The target is serine hydroxymethyltransferase from Bacilli.

Target sequence: MIVRERENEFVLIEQDHHARASGDMMAYWRDSLFLGKEWRHSVNYAISQHDCGWKPFDKAPFWNDKKRAPHTFMDFPLSSKLVLYKQGIDQVEERDRYAALLCSVHFSSFLTHEAAEEAKKFVAQEKQRQERLMDSLEILNQSFLPFHYGLLQLGDNLSLYICLNEPGTTKEKEHPFFRNGIPLSPALNEIKKEKIQLYWRDNQTIVLDTFPFKEELTVSIKQKTVSKESIAAKGFLESYQKAGFQHMTVRLTTQNN

Starting binder: MKDFREKISELLQKMIKDVRDDGDPDAFDDFVEKLDELASENGKEIDDDFKDEMYEVFEELLEAAEDNDDDEFEEPAQAMKFFIYYLSKNI

Backbone model:
Amino acid sequence: MIVRERENEFVLIEQDHHARASGDMMAYWRDSLFLGKEWRHSVNYAISQHDCGWKPFDKAPFWNDKKRAPHTFMDFPLSSKLVLYKQGIDQVEERDRYAALLCSVHFSSFLTHEAAEEAKKFVAQEKQRQERLMDSLEILNQSFLPFHYGLLQLGDNLSLYICLNEPGTTKEKEHPFFRNGIPLSPALNEIKKEKIQLYWRDNQTIVLDTFPFKEELTVSIKQKTVSKESIAAKGFLESYQKAGFQHMTVRLTTQNN
Amino acid sequence: MKDFREKISELLQKMIKDVRDDGDPDAFDDFVEKLDELASENGKEIDDDFKDEMYEVFEELLEAAEDNDDDEFEEPAQAMKFFIYYLSKNI
Repeated sequence: MIVRERENEFVLIEQDHHARASGDMMAYWRDSLFLGKEWRHSVNYAISQHDCGWKPFDKAPFWNDKKRAPHTFMDFPLSSKLVLYKQGIDQVEERDRYAALLCSVHFSSFLTHEAAEEAKKFVAQEKQRQERLMDSLEILNQSFLPFHYGLLQLGDNLSLYICLNEPGTTKEKEHPFFRNGIPLSPALNEIKKEKIQLYWRDNQTIVLDTFPFKEELTVSIKQKTVSKESIAAKGFLESYQKAGFQHMTVRLTTQNN
Repeated sequence: MKDFREKISELLQKMIKDVRDDGDPDAFDDFVEKLDELASENGKEIDDDFKDEMYEVFEELLEAAEDNDDDEFEEPAQAMKFFIYYLSKNI
């Protein structure tokens, strides 16, 4: 779950909805900048579905008693995260083996330097999956993998930028992860920048200094707002499940001035 | 030669260990000093606001170590690992 805390309420975004928004944005990547176009459908599927393992956990989200707040994707228990990561990659593999390869690389990257033995076992297991998928896929040019993974990273980070910040926030009040820009993989070398600089022009508009999309786009992300009063009266789970979904809508634009 | 992200991860693991094993209140300052040296060696700087957010998570680590509660310690440890993951991508 992605969580923003306000004075009297929480704004909650399911990981699956964040990932779908990542896919919706990255589907606008310019065709002239897309390496390995035969894989475009699989890449878009990987980006859109990379957090599908979170679906059952975010539909019944967990309360953190110590923090008096919902558990987030950052503080969620490691043992449970490793299970849902594997289940999500398994689900993607049933439909698209190349997409599963990209998702496996993505989740392995969070844990590559992890000291915990269960995390090392997960990384080793996912490396075996990656080898099996590369062998079973007749990939003529494996040099496309760093580029496709770079697109997944950018889509994920751009969606996190949207989700972690109050719409229309000032640069100084932004969440620290991307306050100094969104990093670009070196494999996205045609962009010739290390980062995309961006800011909220207003509560519905984000301006990017580098615009790799074929046109300006609008992103719609489902969210719930749950009051702290309702949580105190009914508990978090009931309050979350009874809350209705609303759409957060944001326009991505270039700086034309 | 160890890559930049691997070196940062080793500094983080040492800081977490020093808090977990010894309850060392100076572990964060030692970590940040070495992290700044490493960033400077690569022509980079770490935003003070990022350090301030990490310090808030460090206080939770220290409190959990004082309480000797492994479950209480795991949550801020995971949060710190995510902060460092995104920092290493932005340096």

Nothing here rests on a binding measurement: every structure and outcome was predicted by computation.

## Round 1: E53P+E60L

E53P+E60L came out far behind the starting design in the prediction. Both positions lay in the binder's third helix, where E53 had rested against target P176 and E60 had formed a salt bridge with target K67. The variant could not be placed reliably on the target. Proline tends to break a helix and leucine cannot pair with a charge, so either substitution could have been responsible. The starting design remained the incumbent.

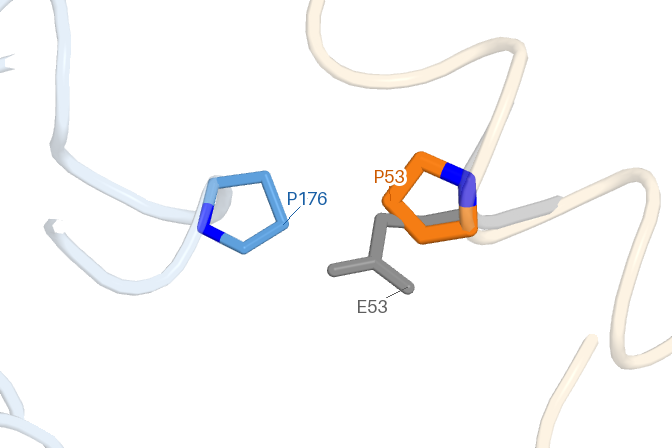
E53P near target P176, with the variant laid onto the earlier pose, the old side chain in gray, the new in orange and the target in blue. In every panel, a dashed line is a polar contact in that particular model; the text goes by what most predictions agree on, which may be fewer bonds.

## Round 2: Q13Y+N90R

The calculation strongly disfavored Q13Y+N90R, and the pair was dropped. Q13, in the binder's first helix, had hydrogen-bonded to the backbone of target H113. N90, in the fourth, had touched target P183 and made hydrogen bonds with the F177 backbone and K195. No dependable binding arrangement emerged for the variant. Larger side chains may have disrupted those bonds, and arginine may have been repelled by K195, but the two effects could not be separated.

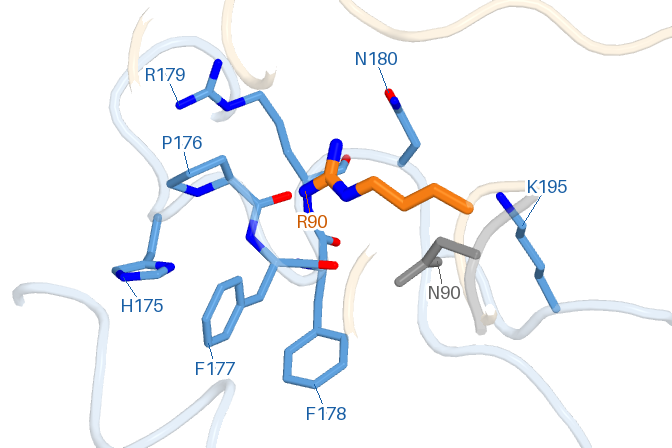
N90R beside target H175 through N180 and K195, with the variant laid onto the earlier pose.

## Round 3: F82L

F82L fell far behind in the prediction and was discarded. From the binder's fourth helix, F82 had nestled against target F73, M74 and F110. With leucine there, the position of the whole binder became uncertain. Leucine is greasy too, so we can infer that this patch needed more than hydrophobicity, probably the size and flat face of an aromatic ring.

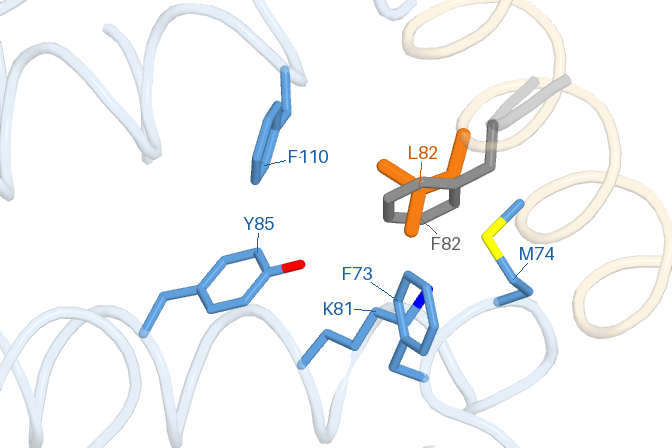
F82L among target F73, M74, K81, Y85 and F110.

## Round 4: D49N

D49N came out about level with the incumbent, which stayed. In the binder's third helix, D49 had formed a salt bridge with target R179. Asparagine still lay against that arginine and hydrogen-bonded to it instead. Elsewhere, binder Y85 gained contact with target S109, while binder Q78 lost its hydrogen bond to target K81. A neutral polar partner apparently served R179 about as well as a charged one.

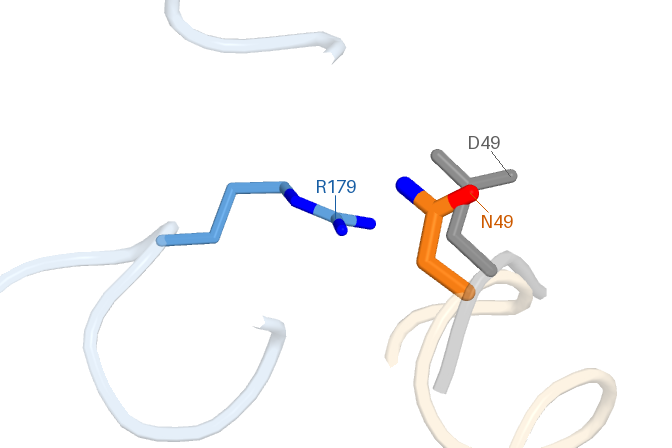
D49N next to target R179.

## Round 5: Y85P

The calculation disfavored Y85P, so it was set aside. The binder's tyrosine, in the fourth helix, had hydrogen-bonded to target S109 and leaned on F110, whereas proline made no lasting contact. Nearby interactions shifted too: binder Y86 gained a hydrogen bond to target N157 but lost touch with L160. Removing the ring and distorting the helix were both plausible costs.

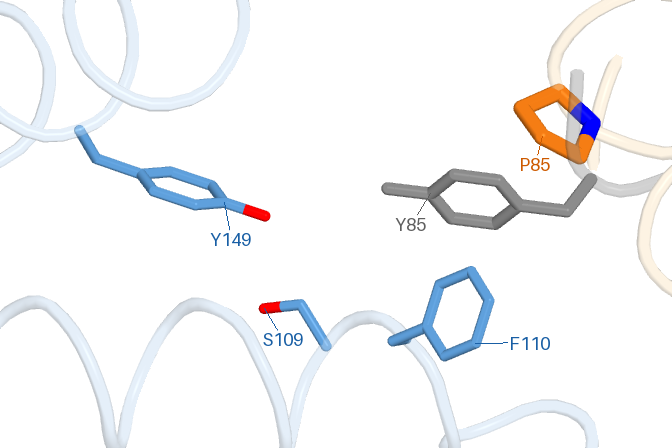
Y85P near target S109, F110 and Y149.

## Round 6: N90Q

N90Q came out ahead in the prediction and became the incumbent. Like asparagine, glutamine at the end of the binder's fourth helix hydrogen-bonded to target K195 and the F177 backbone, but it also reached the backbone of G181. Contact with target P183 passed to binder K89. One extra methylene seemingly let the neutral amide engage more of this loop.

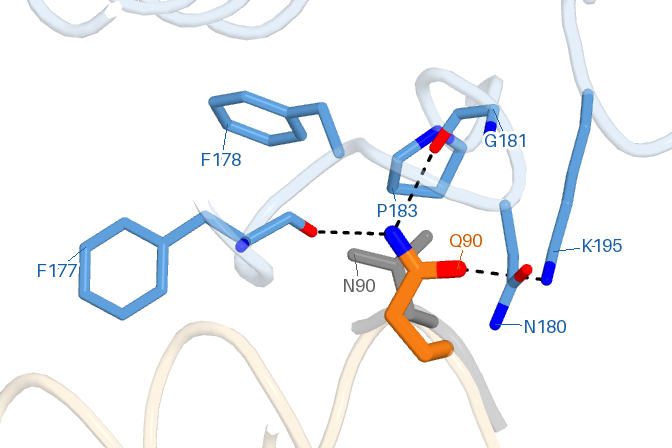
N90Q with target F177, F178, N180, G181, P183 and K195.

## Round 7: R5F+E6Q

The calculation favored R5F+E6Q over the incumbent, and both substitutions were carried forward with N90Q. In the binder's first helix, R5 had hydrogen-bonded to the backbone of target S109, and E6 had touched H113. Afterwards, both F5 and Q6 lay against H113. Binder S9 lost a hydrogen bond to the H113 backbone, while binder Q90 gained one through its own backbone to target K195. An aromatic ring is a reasonable neighbor for histidine, but neither substitution could be credited alone.

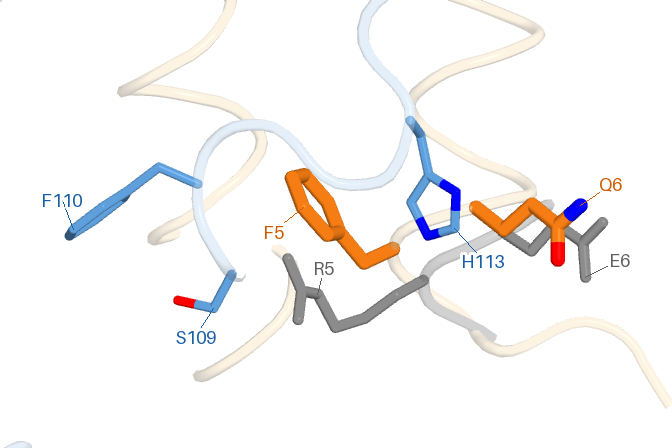
R5F+E6Q beside target S109, F110 and H113.

## Round 8: Q78H+Y86L

With Q78H+Y86L, the design landed far behind in the prediction, and neither substitution was kept. In the binder's fourth helix, Q78 had touched target L78, and Y86 had sat against target L160, F177 and F178. The variant had no trustworthy placement. Trading another ring for leucine recalled round 3, although a poor fit for the more rigid histidine could also have explained the result.

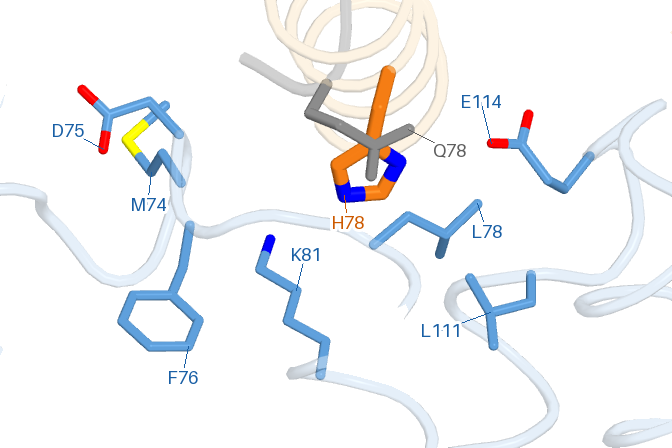
Q78H among target M74, D75, F76, L78, K81, L111 and E114.

## Round 9: E75A

E75A was favored by the calculation and joined the incumbent. The glutamate, in the binder's fourth helix, had hydrogen-bonded to target N64 and touched H71. Alanine gave up those contacts and settled against target D75, as did binder Q78. In the starting design, the glutamate had sat close to that same aspartate. Relief from like-charge repulsion, or simply a closer fit, probably outweighed the lost hydrogen bond.

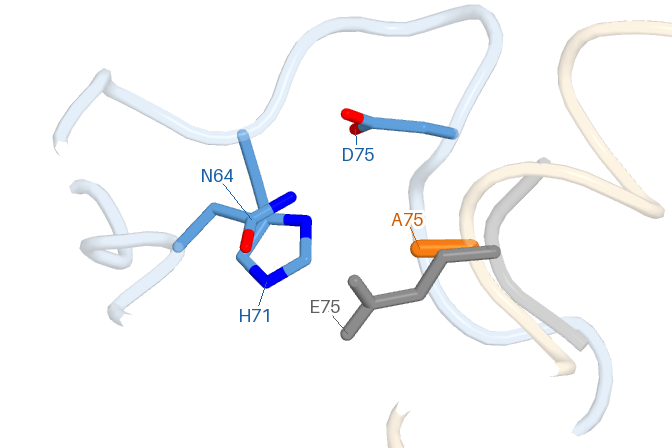
E75A near target N64, H71 and D75.

## Round 10: F28V

F28V came out behind in the prediction and was not retained. Neither side chain at this position in the binder's second helix made steady contact with the target, so the interface offered no explanation. The smaller valine may have supported the binder's own fold less well.

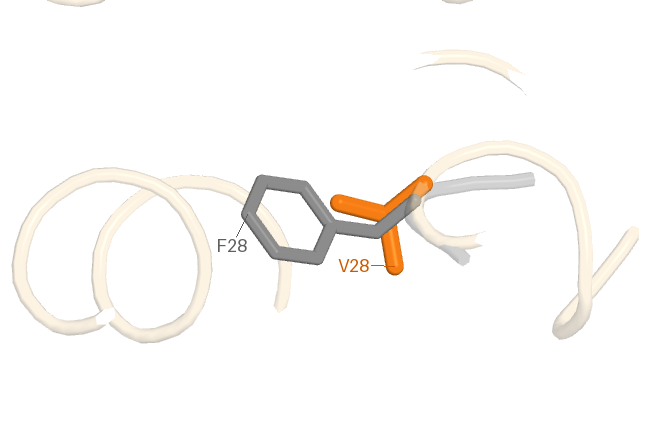
F28V, with no target residue close enough to be drawn.

## Round 11: D3S+Y86F

The calculation had no clear preference between D3S+Y86F and the incumbent, which was kept. D3, in a loop near the binder's start, had no persistent target contact, and serine only grazed target H113. F86 preserved the tyrosine's contacts with target L160, F177 and F178. This suggested that the ring mattered more than the hydroxyl, though the accompanying substitution limited that conclusion.

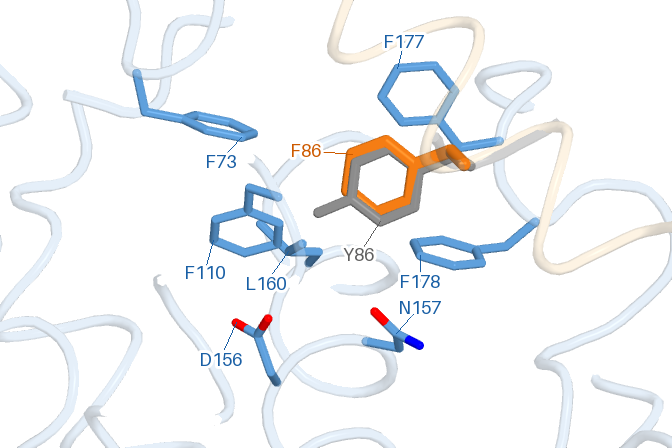
Y86F among target F73, F110, D156, N157, L160, F177 and F178.

## Round 12: L12K

L12K left the prediction essentially unchanged and was not adopted. The leucine in the binder's first helix had not engaged the target consistently, whereas lysine formed a salt bridge with target E114. Binder K44 also paired with target E194, and binder S9 regained its hydrogen bond to the H113 backbone, but binder F5 lost contact with H113. The gains and the loss may have canceled, and exposed salt bridges often add little because water competes for the charges.

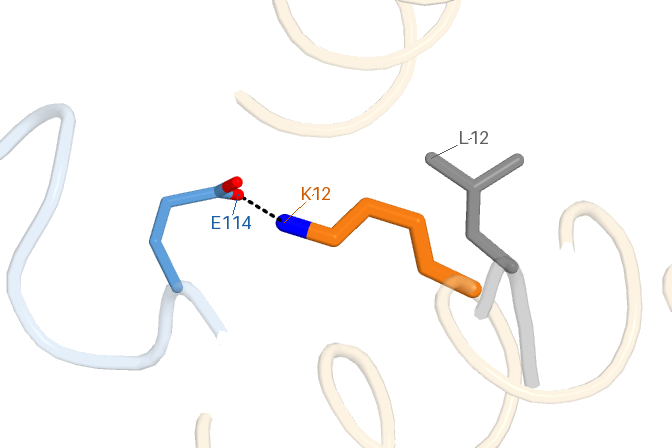
L12K next to target E114.

## Round 13: E53M

E53M ran roughly even with the incumbent in the prediction and did not replace it. Glutamate had touched target P176, while methionine spread across H175, P176 and F177. Binder F83 gained contact with target M74, but binder Y85 lost its hydrogen bond to target S109. More contact thus brought no net advantage. The glutamate itself appeared dispensable, suggesting that round 1 had suffered from the proline, from E60L or from both.

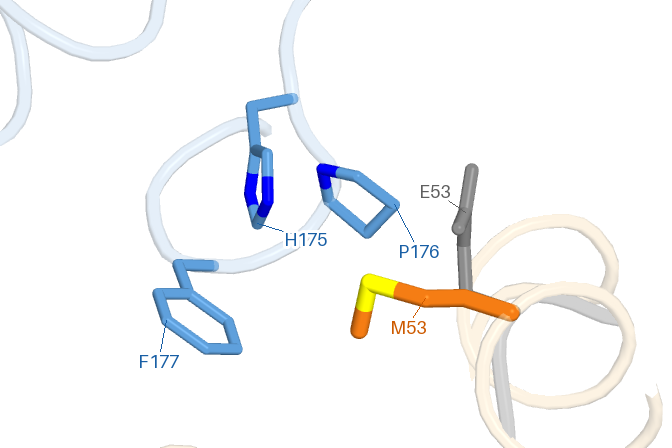
E53M against target H175, P176 and F177.

## Round 14: F50K+F82R

F50K+F82R was heavily disfavored by the calculation and was discarded. Binder F50 had covered target P176 and F177, and binder F82 had met F73, M74 and F110. In the variant, K50 paired with target E194, while R82 formed a salt bridge with D156, hydrogen-bonded to N157 and touched F177. Binder Y86 lost contact with target F178. The new charge pairs apparently could not replace the lost hydrophobic contacts. That agreed with round 3, though F50K may have shared the cost.

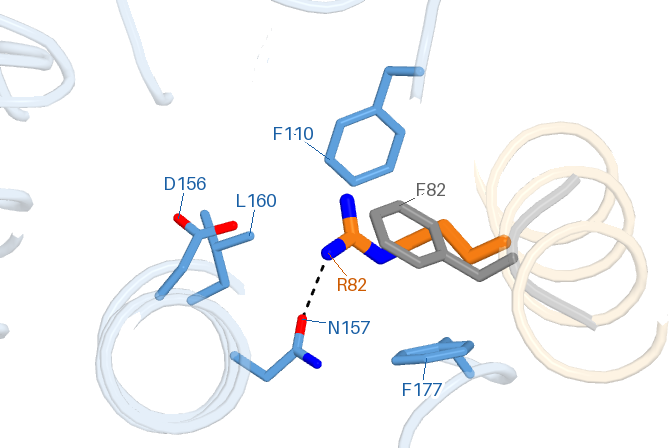
F82R near target F110, D156, N157, L160 and F177, with the old binder laid onto the new pose.

## The resulting design

The best design overall was the incumbent established in round 9, carrying R5F+E6Q+E75A+N90Q. It came out far ahead of the start in the prediction, and its interface was modelled with confidence.

Final binder: MKDFFQKISELLQKMIKDVRDDGDPDAFDDFVEKLDELASENGKEIDDDFKDEMYEVFEELLEAAEDNDDDEFEAPAQAMKFFIYYLSKQI

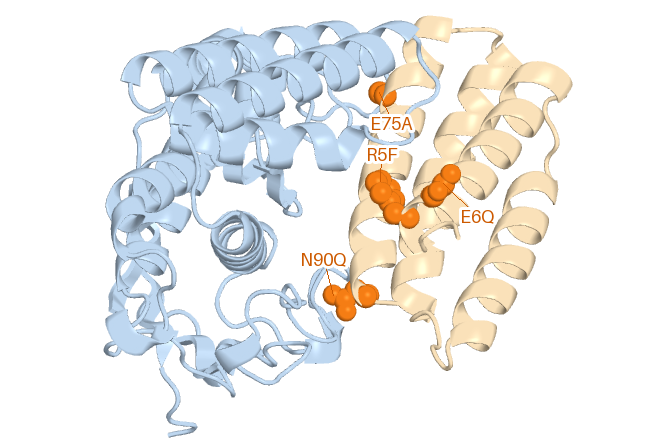
The whole final complex, with the target in pale blue, the binder in pale orange and side chains that differ from the start as orange spheres.

## What this target wants

The predictions favored an aromatic face on the binder's fourth helix. The clearest case was F82, against target F73, M74 and F110. Binder Y85 met target S109 and F110, and either tyrosine or phenylalanine at binder position 86 covered target L160, F177 and F178. Binder F50 and F83 also touched F177, though neither was tested alone.

Around that face, the calculation favored glutamine at binder position 90 to reach the target's loop backbone, a small neutral residue at 75 beside target D75, and F5 with Q6 against target H113. Binder positions 12, 49 and 53 tolerated the changes in charge tried singly. Binder acids, including E60, E63 and E72, paired with target K66 and K67, but their individual worth remained unknown.

The predictions argued against proline within the contacting helices, leucine or charged residues in place of the central rings, and shrinking binder F28, even though it lay away from the target. They favored preserving the aromatic contacts and refining the fit around them, while extra salt bridges offered no evident gain.